Client: This site on an AMP-dependent synthetase/ligase domain-containing protein from Streptosporangiaceae mixes greasy methionine, proline and leucine with arginine, histidines and aspartate. How does one helical minibinder accommodate both kinds of chemistry?

The target is: MRALAAAVRKISPGRSDRIALLCPGTMRSHHIRHAILAAGAEAVQVSPLMSVDEIMRLLLDSGAVVMLCHRDMITLGSQAARMAGIRLFTIGPPSSAPGSDGRLEDLAEALVATAKG

The starting binder is: SEEKKSIIKMIDEFIEKLEKEEKAIKALSKEAFKEWKKLIKRLKKEVKKFKKAEGEEAFRILEIILDLFDEIERVKIKAILEARRRQ

The two are predicted to dock like this:
Amino acid sequence: MRALAAAVRKISPGRSDRIALLCPGTMRSHHIRHAILAAGAEAVQVSPLMSVDEIMRLLLDSGAVVMLCHRDMITLGSQAARMAGIRLFTIGPPSSAPGSDGRLEDLAEALVATAKG
Amino acid sequence: SEEKKSIIKMIDEFIEKLEKEEKAIKALSKEAFKEWKKLIKRLKKEVKKFKKAEGEEAFRILEIILDLFDEIERVKIKAILEARRRQ
């Protein structure tokens, strides 16, 4: 989706930035990965079965600059992102999720509203 | 529309992949298997609604479908992690 890709570019504007994706391996994960690629970034797939330390090492080794984390994985994702020193945005249904810088879909919606004026 | 047809094809492919996991989920946890089956049944109901819906209603149903795929995978993830803790 173009709106999601625009939101990804706003969050991570560097060319070929690596963006970690922590999402239950579902249709949403496929959709968000496509948006990351459409934004010109690279996706780093993070398994929900990994430990916090394993995720932190993956984030550091890959050079991921931000994490997109499904709200249901926020405890795991926020801890790993904090340890790796990167920002985290949520994906999926709205929630009051402490430990994130916002929700990707909300940013995408805001960008569409602004562009249409 | 062609976009809707493409989305439906993708949904059907993901459901097929999920259904191939039935034996594995059952072997992991009887409780997880019950919830997994219930969620897949609900997912299929929403897909039928999606196929008939248009416009804004179709988008709303698609969000429910995405949420159900997330929840089904979480049932599997929870079962795997609980099985790991027993060993």

Consultant: The structures and outcomes here are model predictions, so experiments might disagree. Initially, the binder's M10, I11 and F14 on helix 1 join L66 and F69 on helix 3 around the target's M27. Further along helix 3, D67 and D70 pair with target R28, R74 pairs with target D72, and I77, I80 and L81 cover target L49.

Client: Would the binder bind better or worse after E73D+L81K, both on helix 3?

Consultant: Neither, it is predicted to be similar. The shorter D73 trades packing on the target's P24 and G25 for hydrogen bonds to T26, while K81 leaves target L49 and the pose shifts. Gains and losses may cancel. The start remains the current lead.

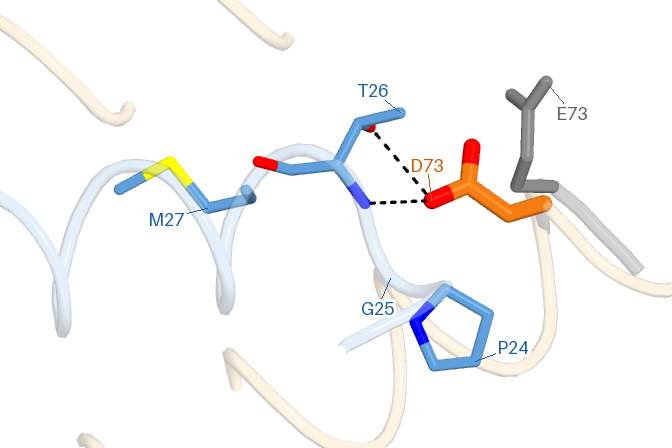
E73D near target P24, G25 and T26, with the old binder overlaid on the new pose; old side chains are gray, new ones orange and target residues blue. These views use one predicted model apiece and draw its polar contacts as dashes; a bond that most other predictions lack is treated as absent in the text.

Client: Pick the word for the D67Y design's binding: stronger or weaker?

Consultant: Much weaker, by prediction. D67 forms a salt bridge with the target's R28, which the uncharged tyrosine only grazes. Losing that charge pair probably explains much of the drop.

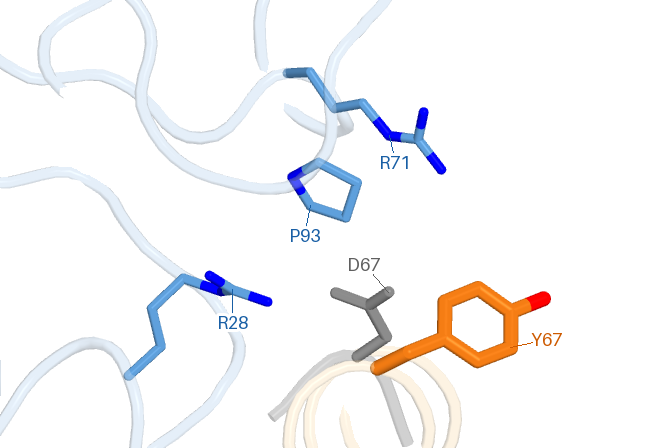
D67Y with target R28, R71 and P93.

Client: If the current lead acquires I7V+E73Q+L81W, which way does binding move?

Consultant: Downward, the model suggests. V7 stays marginal and Q73 keeps the glutamate's packing. W81 reaches beyond the target's L49 to M50 and S51 and hydrogen-bonds to the P48 backbone, while binder R74 loses target M73. The added contacts don't explain the decline, and no substitution can be singled out.

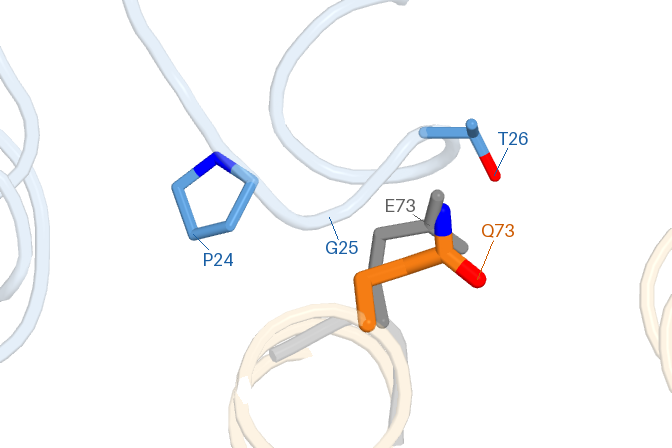
E73Q with target P24, G25 and T26.

Client: Better or worse after I11Q+E63L?

Consultant: Neither, binding should be similar in the model. Q11 still rests on the target's M27. Position 63 on helix 3 goes from brushing target R28 to lying against E105 and E109, but the pose shifts and binder R74 loses target D72 and M73. This looks like an even exchange, and it isn't kept.

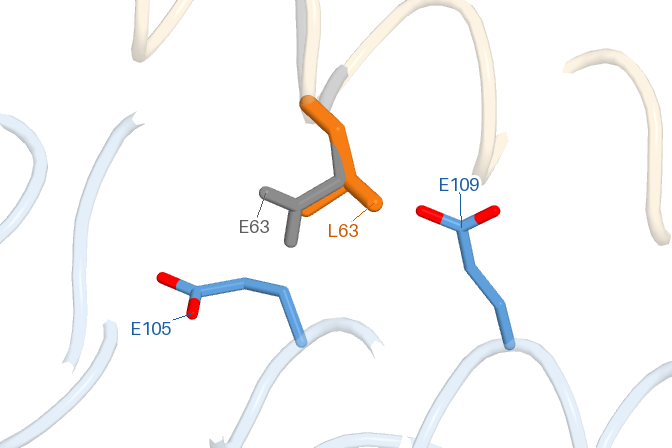
E63L near target E105 and E109, with the old binder overlaid on the new pose.

Client: Stronger or weaker for E63W+D70Y+I80V?

Consultant: Far weaker, as computed. W63 finds the target's L4, E105 and E109, but the smaller V80 leaves L49. Y70 hydrogen-bonds to target D72, giving up the aspartate's salt bridge to R28 and hydrogen bond to H70. The pose moves, and the new contacts apparently cannot replace the old.

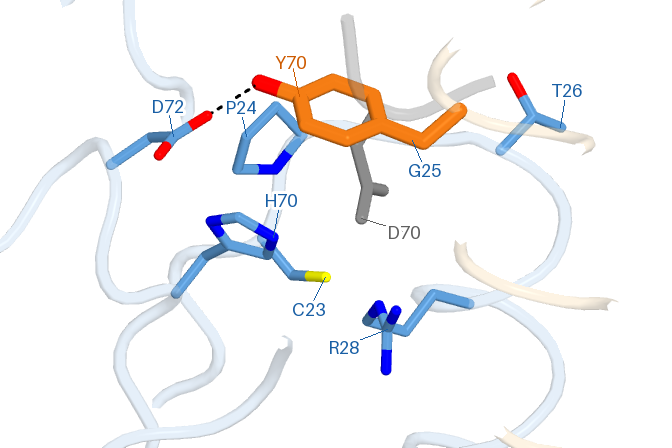
D70Y with target P24, G25, R28, H70 and D72.

Client: Suppose the current lead takes E63Q alone. Which direction?

Consultant: Downward, in the prediction. Both side chains only skim the target's R28, yet the pose shifts and binder R74 loses target D72. Perhaps the negative charge helps position the helix, though the local contacts don't settle it.

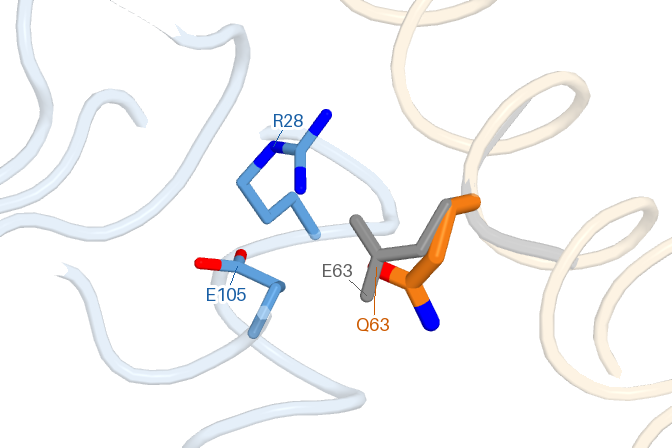
E63Q near target R28 and E105, with the old binder overlaid on the new pose.

Client: Would it bind better or worse after D70T?

Consultant: Much worse, it is predicted. Threonine merely rests on the target's G25, the links to R28 and H70 vanish, and the pose shifts. With this substitution isolated, I infer that the carboxylate at binder position 70 is an anchor.

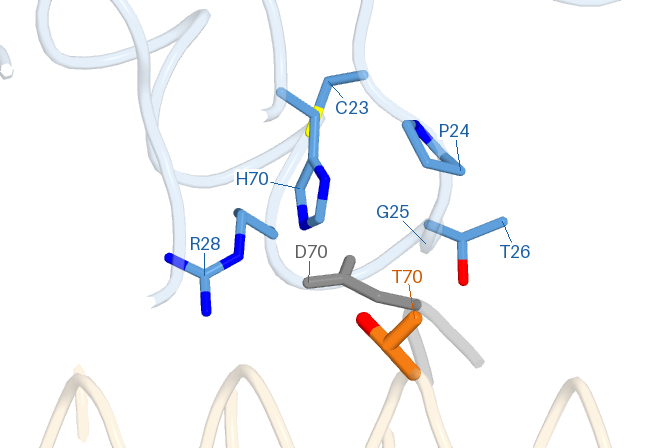
D70T with target G25, R28 and H70.

Client: Stronger or weaker for M10E, on helix 1?

Consultant: Stronger, by prediction. Methionine packs against the target's M27 and H30, whereas glutamate hydrogen-bonds to H30 and H31. Histidines can donate hydrogen bonds to a carboxylate, which plausibly suits this edge of the site. This design becomes the current lead.

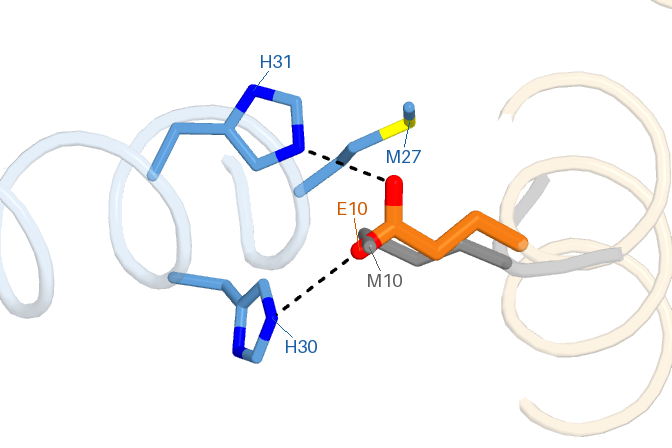
M10E with target M27, H30 and H31.

Client: If that lead acquires L62F+R74L on helix 3, where does binding go?

Consultant: Upward, the model suggests. L62 has no lasting contact, but the larger F62 reaches the target's M27. L74 gives up the salt bridge to target D72 while still packing on it and on P24. Nonpolar coverage may outweigh that charge pair, though the credit can't be divided. Both substitutions join the current lead.

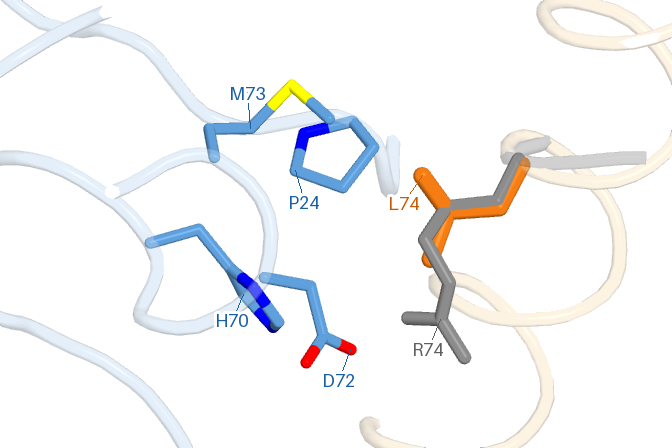
R74L with target P24, D72 and M73.

Client: Better or worse after I11F+L74R+I77V?

Consultant: Far worse, as modelled. F11 packs more against the target's M27 than isoleucine does, and R74 restores the bridge to target D72. However, binder F62 loses M27 and the shorter V77 loses target P24. The new ring may disturb the fit around M27; the restored bridge doesn't rescue this combination.

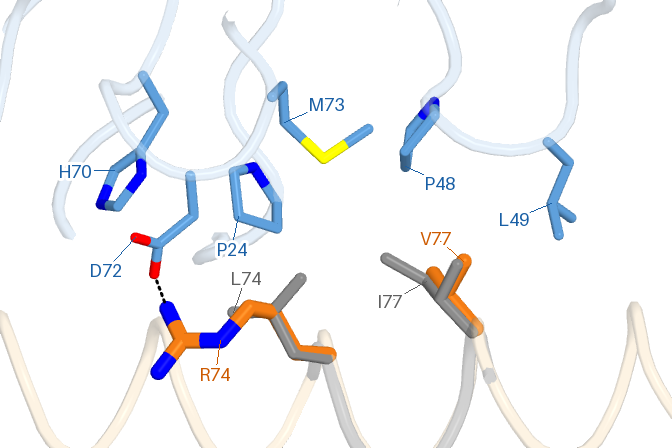
L74R+I77V with target P24, P48, L49 and D72.

Client: Stronger or weaker for L66K+E73I?

Consultant: Much weaker, by prediction. L66 lies against the target's M27 and R28; lysine loses that packing and brings a positive charge close to R28. Since I73 keeps the contact with target P24, repulsion and lost packing at 66 are the likelier causes.

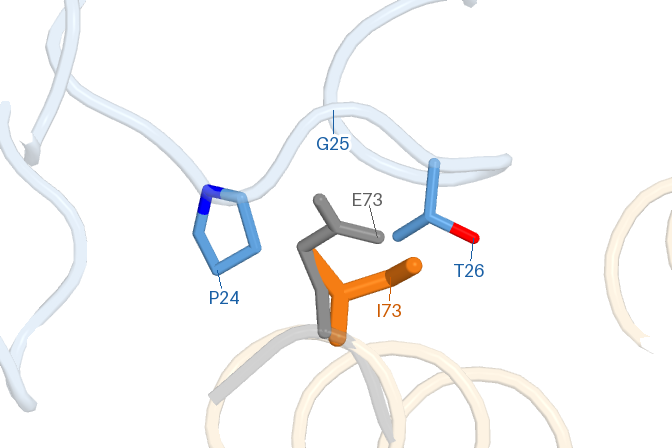
E73I with target P24, G25 and T26.

Client: Suppose the current lead takes I7L+E63L+F69L. Which direction?

Consultant: Upward, as computed, so this becomes the current lead. L7 and L63 only brush the target, and L69 packs on its M27 as phenylalanine does. Binder D70 gains a hydrogen bond to target T26 while losing one to the G25 backbone, E73 meets T26, and L74 meets target M73, though I77 leaves L49. Helix 3 may settle more snugly, but no single substitution earns the credit.

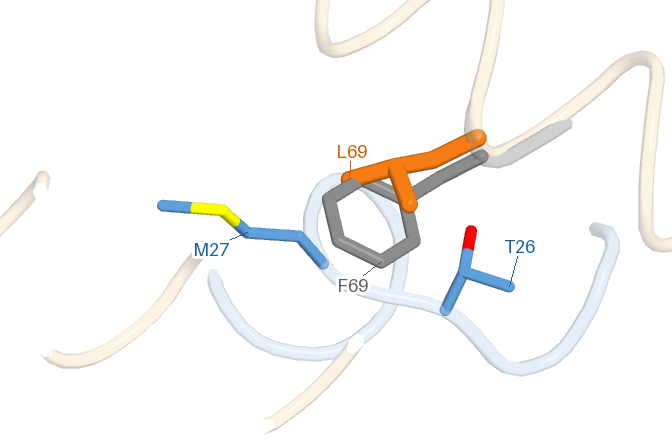
F69L with target T26 and M27.

Client: Better or worse after I11M+F14E+E31K?

Consultant: Neither, the prediction is about level, so the current lead stays. M11 keeps the target's M27, and binder position 31, on helix 2, makes no stable contact either way. E14 largely gives up the ring's packing on target T26, M27 and H30. The contacts don't explain why that costs so little.

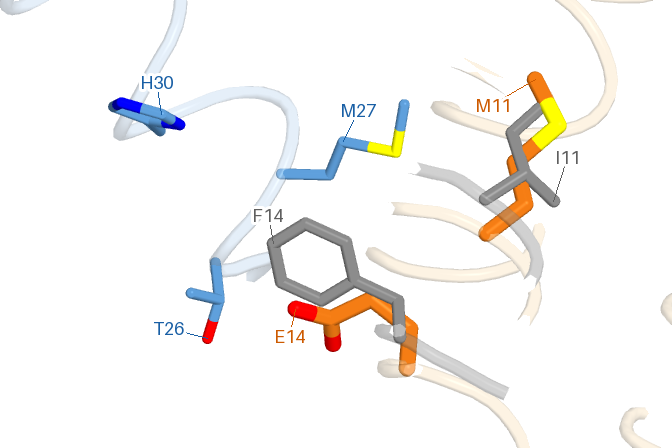
F14E and I11M with target T26, M27 and H30.

Client: Stronger or weaker for L66I?

Consultant: Weaker, by prediction. Isoleucine still touches the target's M27 and R28, but binder D70 loses packing on target P24 and H70. Branching closer to the backbone may subtly change how the helix sits.

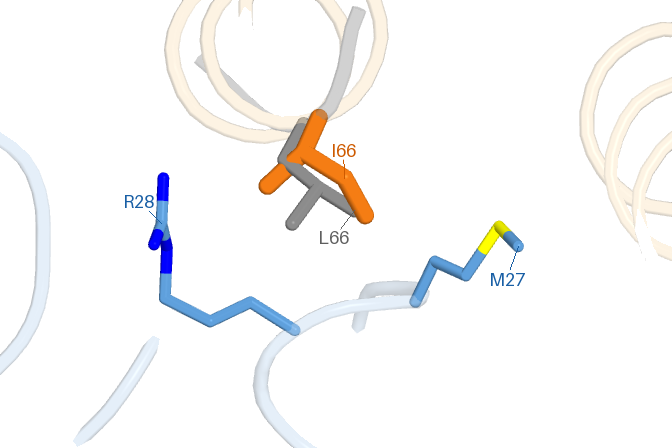
L66I with target M27 and R28.

Client: If the current lead acquires F14Y, which way does binding move?

Consultant: Downward, the model suggests. Tyrosine keeps the target's T26 but loses M27 and H30. The added hydroxyl may displace the ring without finding a partner, although lost packing alone is an incomplete explanation, since the design with E14 holds level.

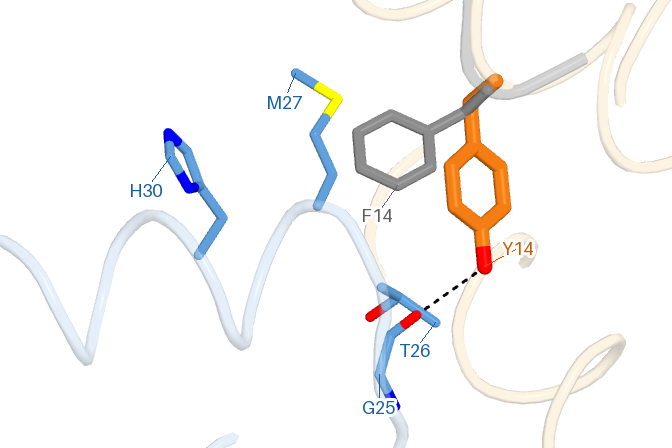
F14Y with target T26, M27 and H30.

Client: Better or worse after E10I+F14V+L66Y?

Consultant: Worse, it is predicted. I10 keeps the target's M27 but cannot hydrogen-bond to H31, and the small V14 loses contact. Y66 retains the leucine's partners and takes over bonding to H31, which apparently doesn't compensate.

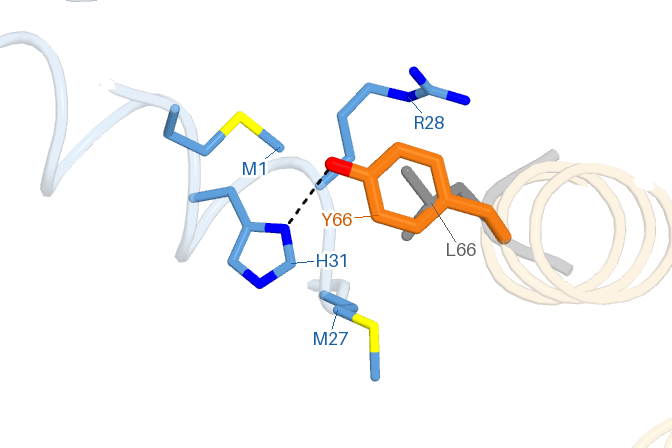
L66Y with target M27, R28 and H31.

Client: Which design comes out best overall?

Consultant: The one carrying I7L+M10E+L62F+E63L+F69L+R74L. It is predicted to bind far better than the start, with a confidently modelled interface.

Its sequence is: SEEKKSLIKEIDEFIEKLEKEEKAIKALSKEAFKEWKKLIKRLKKEVKKFKKAEGEEAFRIFLIILDLLDEIELVKIKAILEARRRQ

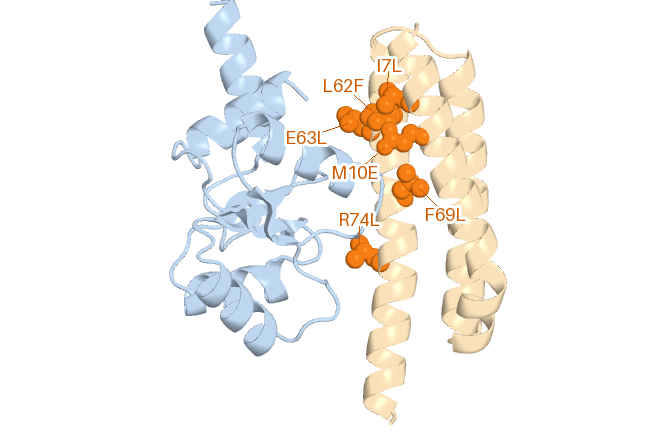
The final complex, with the target pale blue, the binder pale orange and side chains that differ from the start as orange spheres.

Client: So what does this target want from a binder?

Consultant: The predictions favor a nonpolar collar around the target's M27, with acids meeting its polar neighbors. In the binder, I11, F14, F62, L66 and L69 form that collar. Shape seems to matter: leucine beats isoleucine at 66 and phenylalanine beats tyrosine at 14, though some designs tolerate changes at 11 and 14.

They favor aspartates at binder positions 67 and 70 facing target R28, with D70 also bonding to target T26 and H70, and glutamate at 10 for target H31. Further along, binder E73 and L74 cover target P24, while I77, I80 and L81 cover P48 and L49, though those roles are only tested in combinations.

They disfavor removing either aspartate or placing a positive charge beside the target's R28. Bulky aromatics that add contacts, or a restored salt bridge to target D72, are no guarantee of better predicted binding.